# Reading a nanobody interface on a Paenibacillus DUF1643 protein

The surface this nanobody covers is made mostly of loops. A run of glutamates leads into a cysteine on a strand, and nearby a tyrosine, a valine and a proline lie close to a short helical stretch of arginine, serine and glutamate. The target is a DUF1643 domain-containing protein from Paenibacillus, and the sequence shown may be just one domain of it.

Target sequence: MERNSRLLAILSWGGRTIIIEEILQVSARNIYDEEECCRYSLTRCWDSTKDKSTIIMFNPARVNPMPFRLGSTLSNIVSHLEKENVGSIEVVNLYPYVTDKKKSLPRSERKFNTKNFQYIKEAVNSSNIVVLFWGNDGIASRNPKFIKLLKENSEKLRCFRVTPKNCPDYIYGLSLKIHSLQKCTISENGDITIKN

Starting nanobody (VHH): QVQLQESGGGLVQPGGSLRLSCAASGDISSFYLMGWYRQSPGKQRELVATIRNSGITNHVYSVKGRFTISRENAKNAWYLQMNSLKPEDTGVYYCHARLNDGSRSWGQGTQVTVSS

The two are predicted to dock like this:
């Protein structure tokens, strides 16, 4: 007399699953001066065993963003960097004063900031990849100390495209389908050129 | 040179309210950051609140929900509405501004005393 093997297979199959618990930790750090309304650094690490990327933007939009709310632009940059074996980012800015729009940056805050530069320098020197993403600029990105720092780290430099003014473009709607991270160089006067 | 003058300080009971005003001698549309600081006896001057020319405000943790900074460009003024006042809020309150040319200006201060 044969046992019902279909019922035993169903019970055996349905009675045991492979359950994997994986605990993943994300660290978040913001360095800001509440009194000056400046943010100097934003760090996110999701895999400390992988490479670190610096992202140099124009100015910060928020003083102390909620850890899980990077915004669509940074999230899209991270998607490109994950393809480069990157497990952490540090966001630094040409100008540290916090405002949500580039055109809202006061003229007196649009200058080379020595304190802010030390954060840029530390981030660049500790990173494997440096993404240039500030758009058009004629001041901080043209400073000799800033140019020297980037030339000393020339093999790390990446951008997505270059503006007609030879700046690393800011791209709204950055996507994996349309854009790719490209090697670039910086000239003696601060012009950015894609390396081919 | 821009000059700033505070008003509206005084003596108030705990739980009471005061409204501080800062009047500027110039057009505050040229200011990009306006603020209030305070100095309690025996302590360093500390930030209380800021307002940007965009209208975005910031309040330090100890005053969030109780104090509100605002501005009125037509009157060249900004304000600090202080509610639910505590004895710890006692001090001299200074208005402060950052101007587009990079200069900074301070008022002379107004006394706020919160005492039962």
């Amino acid at each position: 007399m044969e046992r019902n093997s279909r019922l035993l297979a169903i019970l055996s199959w349905g009675g045991r699953t492979i359950i994997i618990e994986e605990i993943l930790q994300v660290s978040a750090r913001n360095i800001y001066d509440e009194e000056e309304c400046c943010r100097y650094s934003l760090t996110r690490c999701w895999d400390s065993t992988k490479d670190k990327s610096t992202i140099i933007m124009f100015n910060p939009a928020r003083v102390n963003p909620m850890p899980f709310r990077l915004g669509s632009t940074l999230s899209n940059i991270v998607s490109h960097l994950e393809k480069e074996n990157v497990g952490s980012i540090e966001v630094v800015n040409l100008y540290p004063y916090v405002t949500d729009k580039k055109k809202s940056l006061p003229r007196s805050e649009r200058k080379f900031n020595t304190k802010n530069f030390q954060y840029i320098k530390e981030a660049v020197n500790s990173s494997n990849i440096v993404v240039l993403f500030w758009g058009n600029d004629g001041i901080a990105s043209r400073n000799p100390k800033f140019i020297k720092l980037l030339k000393e780290n020339s093999e790390k430099l990446r951008c997505f495209r270059v503006t007609p003014k030879n700046c690393p473009d800011y791209i709204y709607g950055l996507s994996l389908k349309i854009h790719s991270l490209q090697k670039c160089t910086i000239s003696e006067n601060g012009d950015i050129t894609i390396k081919n | 040179q821009v000059q700033l003058q505070e008003s509206g300080g005084g003596l108030v009971q705990p739980g009471g309210s005061l409204r501080l005003s800062c009047a500027a001698s110039g057009d505050i549309s040229s200011f990009y950051l306006m603020g209030w600081y305070r100095q309690s006896p025996g302590k360093q001057r500390e930030l209380v609140a800021t307002i940007r020319n965009s209208g975005i405000t910031n309040h330090v943790y100890s005053v969030k929900g109780r104090f509100t900074i605002s501005r009125e460009n037509a009157k060249n003024a900004w304000y600090l509405q202080m509610n639910s006042l505590k004895p710890e809020d006692t001090g001299v309150y200074y208005c402060h501004a950052r101007l587009n040319d990079g200069s900074r200006s301070w008022g002379q201060g107004t006394q706020v005393t919160v005492s039962s």

Nothing here was measured in a lab: the structures and the effect of every step are computer predictions. Residues are numbered sequentially along each chain, not by an antibody scheme. Each step makes one or more substitutions in the binder and is compared with the running best, which at first is the starting design.

## Step 1: L33I

The binder's Leu33, in CDR1, rests against the target's Cys37. Isoleucine has the same size but branches closer to the backbone.

The variant ranks far lower and is dropped. The prediction no longer places the nanobody reliably, so there are no new contacts to read. With these neighbours, the shape of the side chain seems to matter as well as its hydrophobicity.

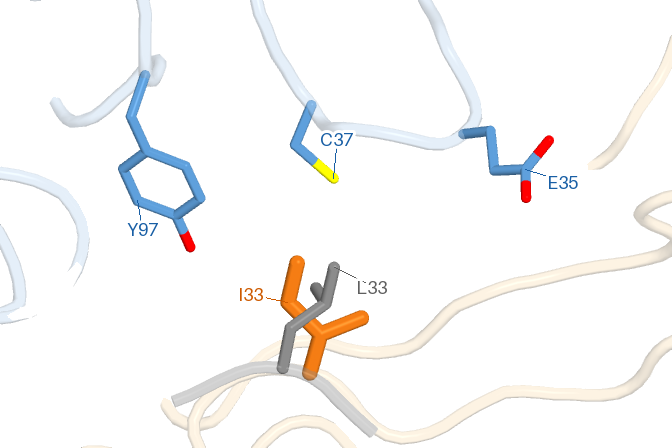
L33I near the target's Glu35, Cys37 and Tyr97, with the old side chain in gray, the new one in orange and target residues in blue. Dashes in these pictures mark polar contacts in a single prediction; the discussion ignores those that don't recur across predictions.

## Step 2: T50W/G102S

The binder's Thr50, in CDR2, only grazes the target's Cys37, and Gly102, in CDR3, just brushes the target's Ser108. Both become larger.

This pair ranks far lower, with no dependable bound structure, and is set aside. Tryptophan may be too bulky for the site, or CDR3 may need the flexibility of glycine. The step cannot separate the two.

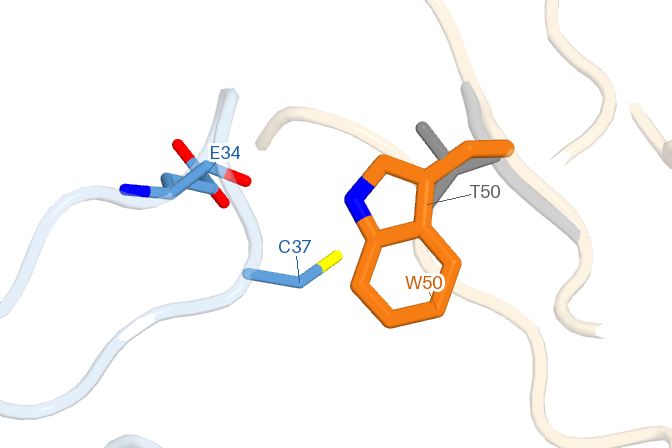
T50W overlaid on the earlier pose, beside the target's Glu34 and Cys37.

## Step 3: R98H/R104L

Two CDR3 arginines change together. Arg98 lies against the target's Glu36, hydrogen-bonds to its backbone, and forms salt bridges with Glu36 and Glu109. Arg104 also pairs with Glu36.

The result ranks far lower, so both arginines stay. No trustworthy complex emerges. Leucine is uncharged and histidine mostly so at neutral pH, which probably leaves the target's glutamates without partners.

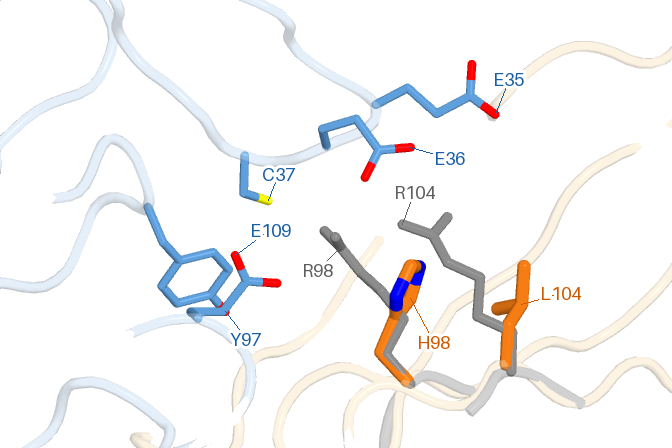
R98H/R104L overlaid on the earlier pose, with the target's Glu35, Glu36 and Glu109.

## Step 4: L99Q

Leu99, in the binder's CDR3, makes only glancing contact with the target's Ser108. Glutamine puts a polar amide in place of its hydrocarbon tip.

The design ranks higher and becomes the running best. Gln99 touches Ser108 just as lightly, so the contacts do not explain the gain. A polar side chain may simply suit this part of the loop better.

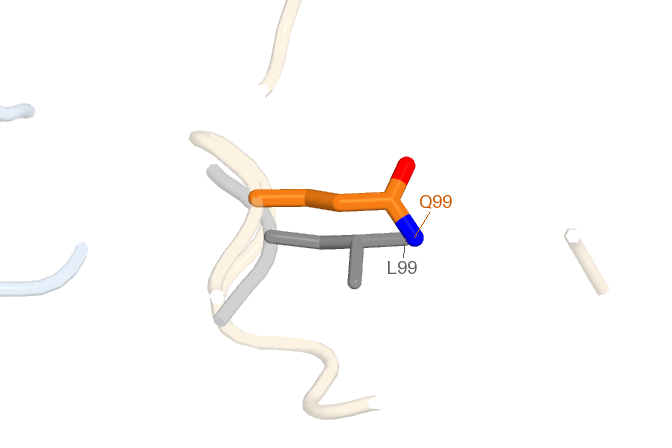
L99Q, with no target residue close enough to be drawn.

## Step 5: Y32T

The binder's Tyr32, in CDR1, nestles against the target's Tyr97, Pro106 and Glu109 and hydrogen-bonds to Ser108 and Glu109. Threonine keeps a hydroxyl on a much shorter side chain.

With threonine the design ranks far lower, and Tyr32 is retained. The nanobody's position becomes uncertain. Threonine likely can neither fill the space of the ring nor carry its hydroxyl out to the same partners.

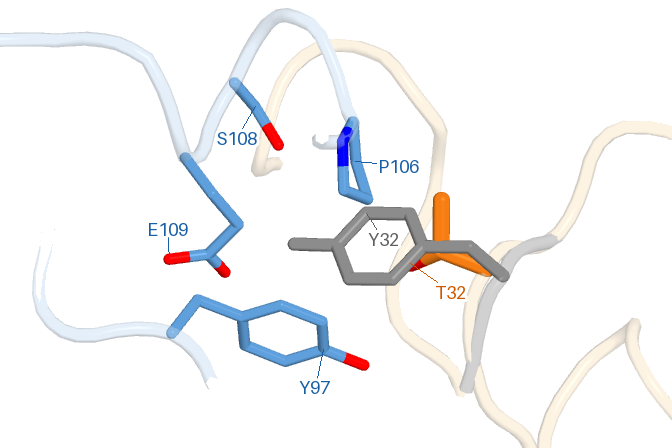
Y32T overlaid on the earlier pose, among the target's Tyr97, Pro106, Ser108 and Glu109.

## Step 6: R98F

Here the binder's Arg98 changes alone. In the running best it leans on the target's Glu36, bonds to the backbone of Glu35 and Glu36, and bridges the charges of Glu36 and Glu109.

Phenylalanine ranks far lower and is discarded, again without a settled pose. Its ring offers bulk but neither positive charge nor a hydrogen-bond donor, probably a poor match for a site between carboxylates.

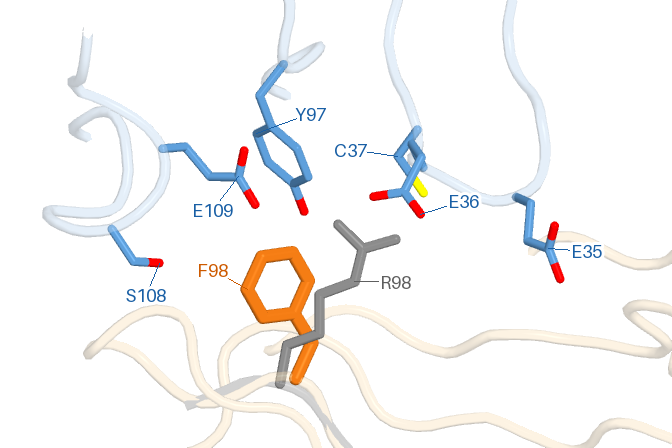
R98F overlaid on the earlier pose, with the target's Glu35, Glu36 and Glu109.

## Step 7: T50N

In the running best, the binder's Thr50 has no consistent contact with the target. Asparagine is also small and polar, but reaches a little farther.

This substitution ranks higher and joins L99Q in the running best. Asn50 lightly touches the target's Glu34, Glu35 and Cys37. Elsewhere, the binder's framework residue Tyr37 gains a hydrogen bond to Glu35, while Arg98 loses its bond to the Glu36 backbone. The amide may help the nanobody settle against the acidic loop.

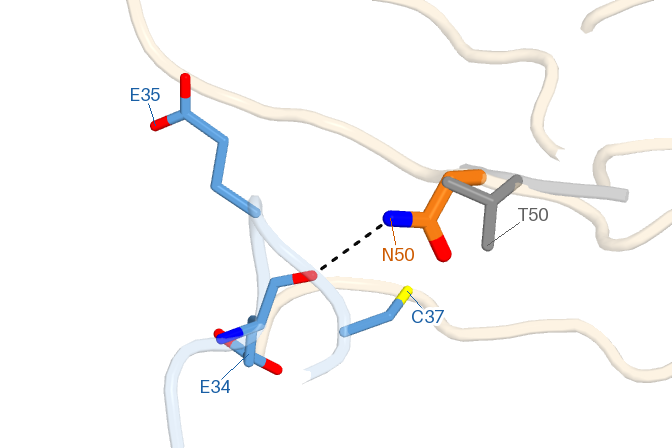
T50N beside the target's Glu34, Glu35 and Cys37.

## Step 8: Y32S/G102D

Serine replaces the binder's Tyr32, which contacts the target's Tyr97, Pro106, Ser108 and Glu109. Aspartate replaces Gly102, which skims Ser108.

The variant ranks far lower, yields no reliable complex and is not kept. Given step 5, losing the tyrosine could be enough to account for this. An added negative charge near an acidic surface may also hurt, but G102D is not tested alone.

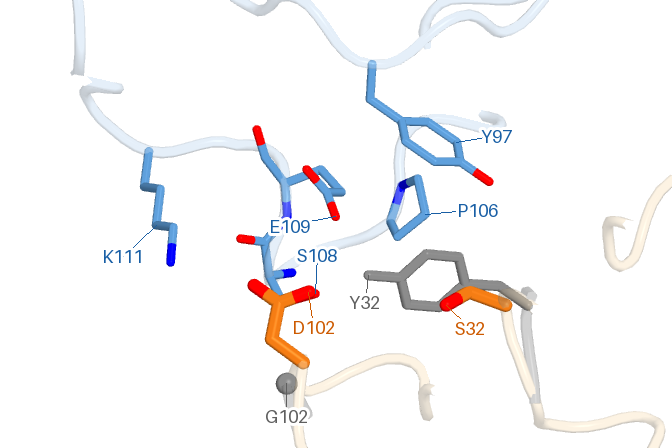
Y32S/G102D overlaid on the earlier pose, with the target's Tyr97, Pro106, Ser108, Glu109 and Lys111.

## Step 9: R98K/N100Q

The binder's Arg98 now bonds to the target's Glu35 backbone, rests on Glu36 and pairs with Glu36 and Glu109. Asn100, also in CDR3, shares a backbone-to-backbone hydrogen bond with Ser108. Lysine keeps the charge of the first, and glutamine lengthens the second by one carbon.

Together they rank higher, and both are carried forward. Lys98 holds the salt bridges but gives up arginine's other contacts. Gln100 keeps the backbone pairing, lies against Pro106, and adds hydrogen bonds to the Arg107 backbone and, from its own backbone, to Ser108.

Elsewhere, the binder's Leu33 now reaches Glu36, while the Tyr37 bond to Glu35 and the packing of Arg52 against the target's Val98 disappear. Glutamine's extra reach is a plausible source of the gain, though neither substitution is isolated.

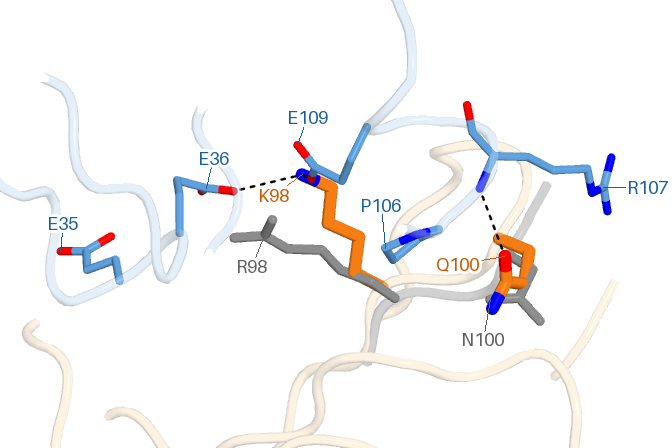
R98K/N100Q with the target's Glu36, Pro106, Arg107 and Glu109.

## Step 10: R104H

The binder's Arg104 forms a salt bridge with the target's Glu36. Histidine is shorter and only weakly basic.

The design ranks lower, so the running best is unchanged. His104 makes no lasting contact with the target, and Leu33 slips off Glu36. Lys98 alone apparently does not meet that glutamate's need for positive charge.

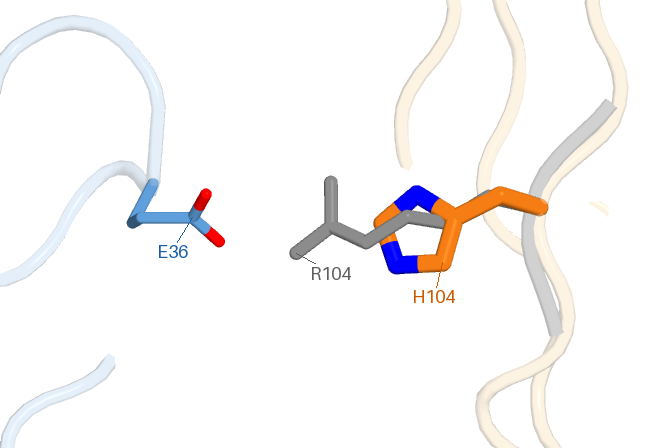
R104H near the target's Glu36.

## Step 11: R104F

The same arginine, still paired with the target's Glu36, is exchanged for a nonpolar ring.

Phenylalanine ranks far lower and is also rejected. Like histidine, it fails to engage the target, and the contact between Leu33 and Glu36 is lost. Both results point to the missing salt bridge. The contacts do not show why this drop is larger, though histidine at least remains polar.

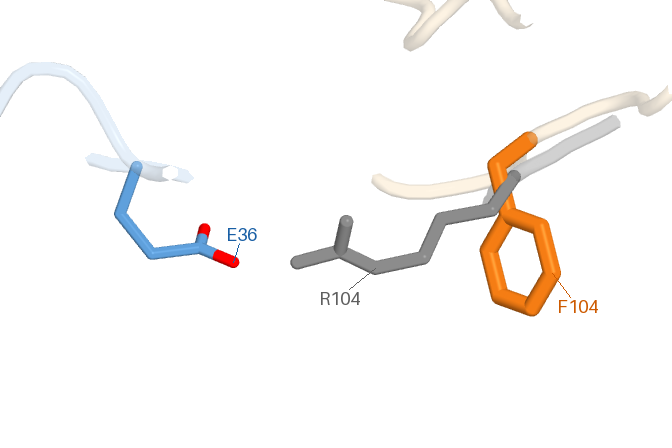
R104F near the target's Glu36.

## Step 12: L33I/R52M

The binder's Leu33 sits against the target's Glu36 and Cys37. Arg52, in CDR2, also touches Cys37 and hydrogen-bonds to the backbone of Val98. Methionine is long and flexible like arginine, but uncharged.

The combination ranks higher and becomes the running best. Ile33 keeps leucine's contacts and adds the target's Tyr97, while Met52 lies against Cys37 and Tyr97, without the Val98 bond. The backbone of the binder's Tyr32 gains a hydrogen bond to Tyr97, and Asn58 loses one to Glu34.

The two new side chains appear to form a hydrophobic cluster around Cys37 and Tyr97. L33I alone ranked far lower in step 1, so its effect seems to depend on context, whether that is Met52 or the substitutions adopted in between.

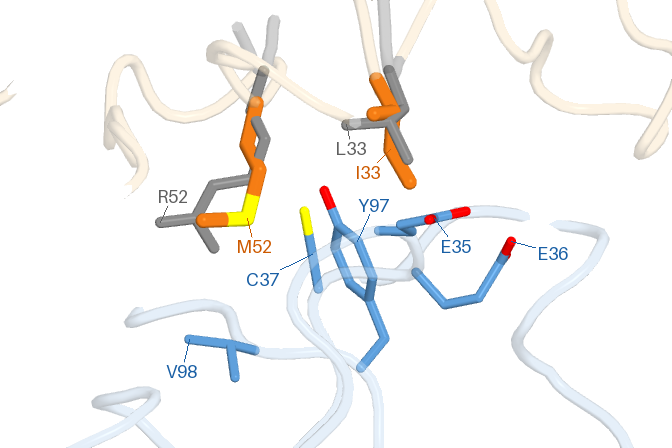
L33I/R52M with the target's Glu36, Cys37, Tyr97 and Val98.

## Step 13: K98H/Q100Y

The binder's Lys98 pairs with the target's Glu36 and Glu109, and Gln100 runs along Pro106, Arg107 and Ser108. Both are replaced by aromatic rings.

This version ranks far lower and is abandoned, with no credible placement on the target. It fits the pattern that every variant lacking a firm positive charge at position 98 fares badly. Tyrosine might also crowd the target, but its share is unknown.

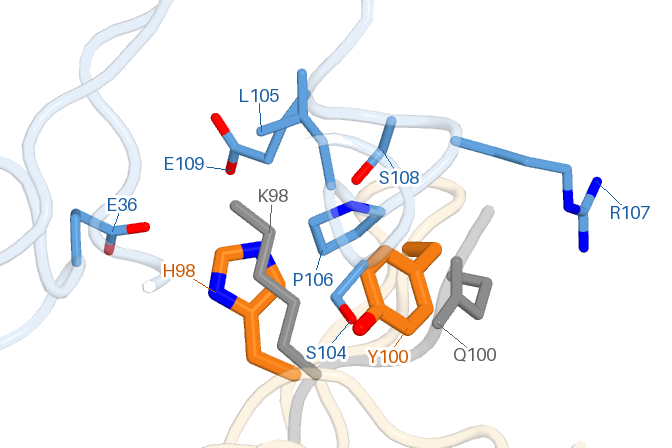
K98H/Q100Y overlaid on the earlier pose, with the target's Glu36, Pro106, Arg107, Ser108 and Glu109.

## Step 14: I33G

The binder's Ile33 fits against the target's Glu36, Cys37 and Tyr97. Glycine removes the side chain altogether.

The variant ranks far lower, and isoleucine stays. The prediction cannot settle on a bound arrangement. Glycine would be expected to leave a hole in the hydrophobic cluster and may loosen CDR1 beside Tyr32.

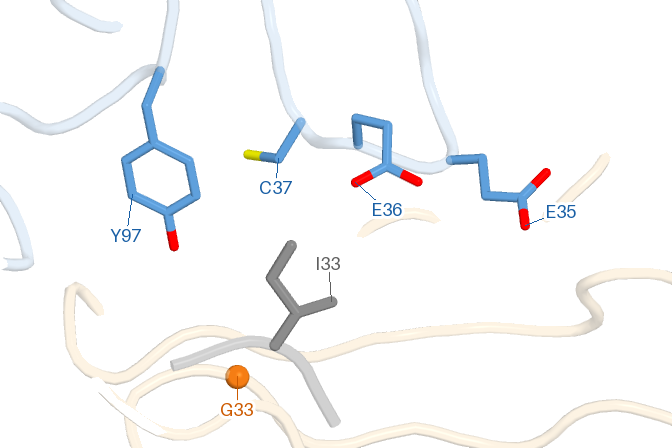
I33G with the target's Glu36, Cys37 and Tyr97.

## Step 15: Y32K

The binder's Tyr32 contacts the target's Tyr97 and Pro106 and hydrogen-bonds to Ser108 and Glu109. Lysine offers similar reach with a positive charge.

Lysine ranks far lower and is not adopted. Yet Lys32 keeps the same packing partners, the Ser108 bond and the backbone bond to Tyr97, and it forms a salt bridge with Glu109. The visible losses are at Gln100, whose bonds to the backbones of Arg107 and Ser108 vanish.

A flexible chain probably fills this site less well than a flat ring, which may also help hold CDR3 in place. A new salt bridge does not guarantee a better design.

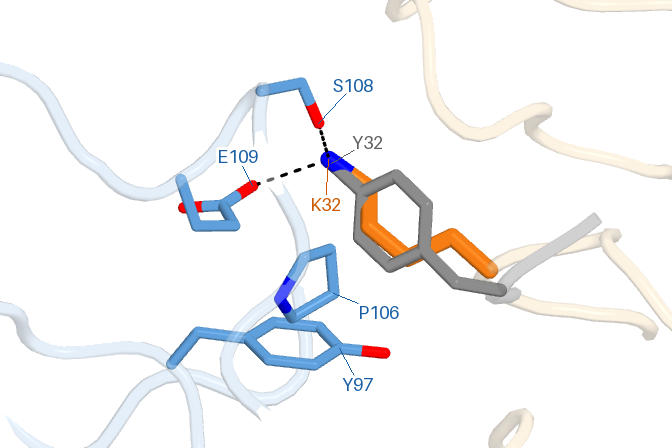
Y32K among the target's Tyr97, Pro106, Ser108 and Glu109.

## Step 16: I56L

Ile56, in the binder's CDR2, just reaches the target's Arg62. Leucine shifts the branch point outward.

The two designs rank about the same, and the running best keeps isoleucine. Leu56 trades a faint contact with Arg62 for a faint one with the target's Val98. At the rim of the interface, this difference in shape seems to matter little.

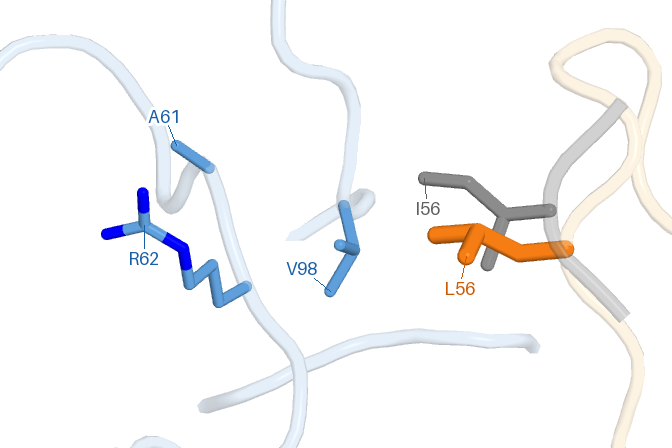
I56L near the target's Ala61, Arg62 and Val98.

## Step 17: N50L/D101L

In the running best, the binder's Asn50 hydrogen-bonds to the backbone of the target's Glu34. Asp101, in CDR3, grazes Arg107 and Ser108. Both polar residues become leucine.

The pair ranks far lower and is left behind, with no convincing pose. Leucine's side chain cannot make the bond to Glu34, and losing Asp101 may alter CDR3 or weaken an attraction to Arg107. Either change could be responsible.

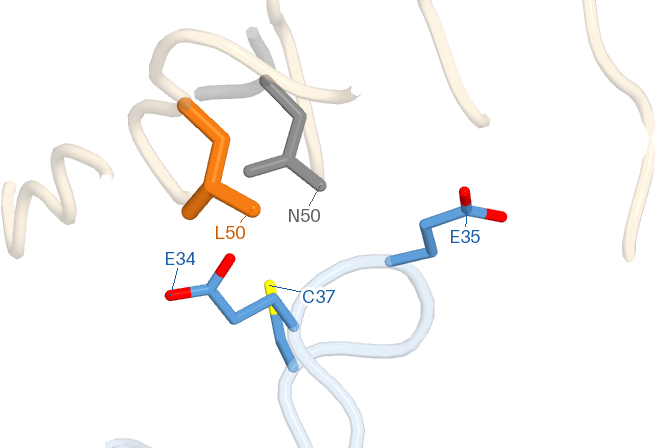
N50L overlaid on the earlier pose, beside the target's Glu34, Glu35 and Cys37.

## The overall best design

The design from step 12 is the overall best, carrying L33I/T50N/R52M/R98K/L99Q/N100Q. It ranks far higher than the start, and its interface is predicted with confidence, though whether it really binds is unknown.

Final sequence: QVQLQESGGGLVQPGGSLRLSCAASGDISSFYIMGWYRQSPGKQRELVANIMNSGITNHVYSVKGRFTISRENAKNAWYLQMNSLKPEDTGVYYCHAKQQDGSRSWGQGTQVTVSS

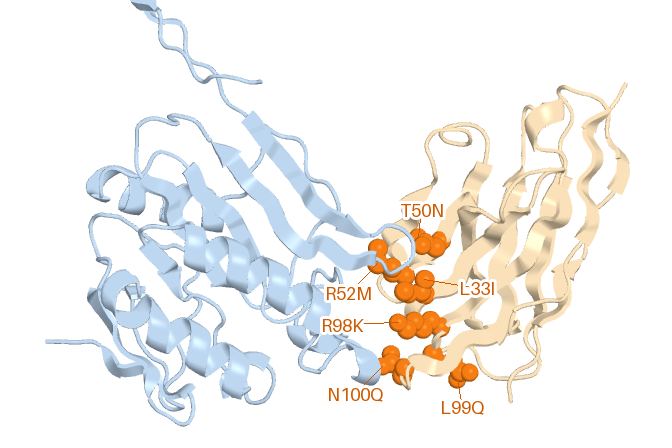
The whole final complex, with the target in pale blue, the binder in pale orange and the side chains that differ from the start as orange spheres.

## What this target wants from a binder

The predictions favor positive charge facing the target's Glu36 and Glu109: lysine or arginine at binder position 98, and arginine at 104. They also favor tyrosine at 32, where a ring meets the target's Tyr97 and Pro106 and a hydroxyl can serve the polar site at Ser108 and Glu109.

Around the target's Cys37 and Tyr97, the preferred arrangement is hydrophobic, with Ile33 and Met52 taken as a pair. Amides suit the neighbouring backbone: Asn50 at Glu34, and Gln100, adopted together with Lys98, at Arg107 and Ser108. Glutamine is also favored over leucine at 99, for reasons the contacts do not show. The binder's framework residues Tyr37 and Leu47 rest against the acidic loop but were never varied, and position 56 accepts isoleucine or leucine.

The predictions argue against uncharged residues at 98 or 104, threonine or lysine at 32, and glycine at 33. Tryptophan or leucine at 50 and tyrosine at 100 are also suspect, although each was tried only alongside another substitution.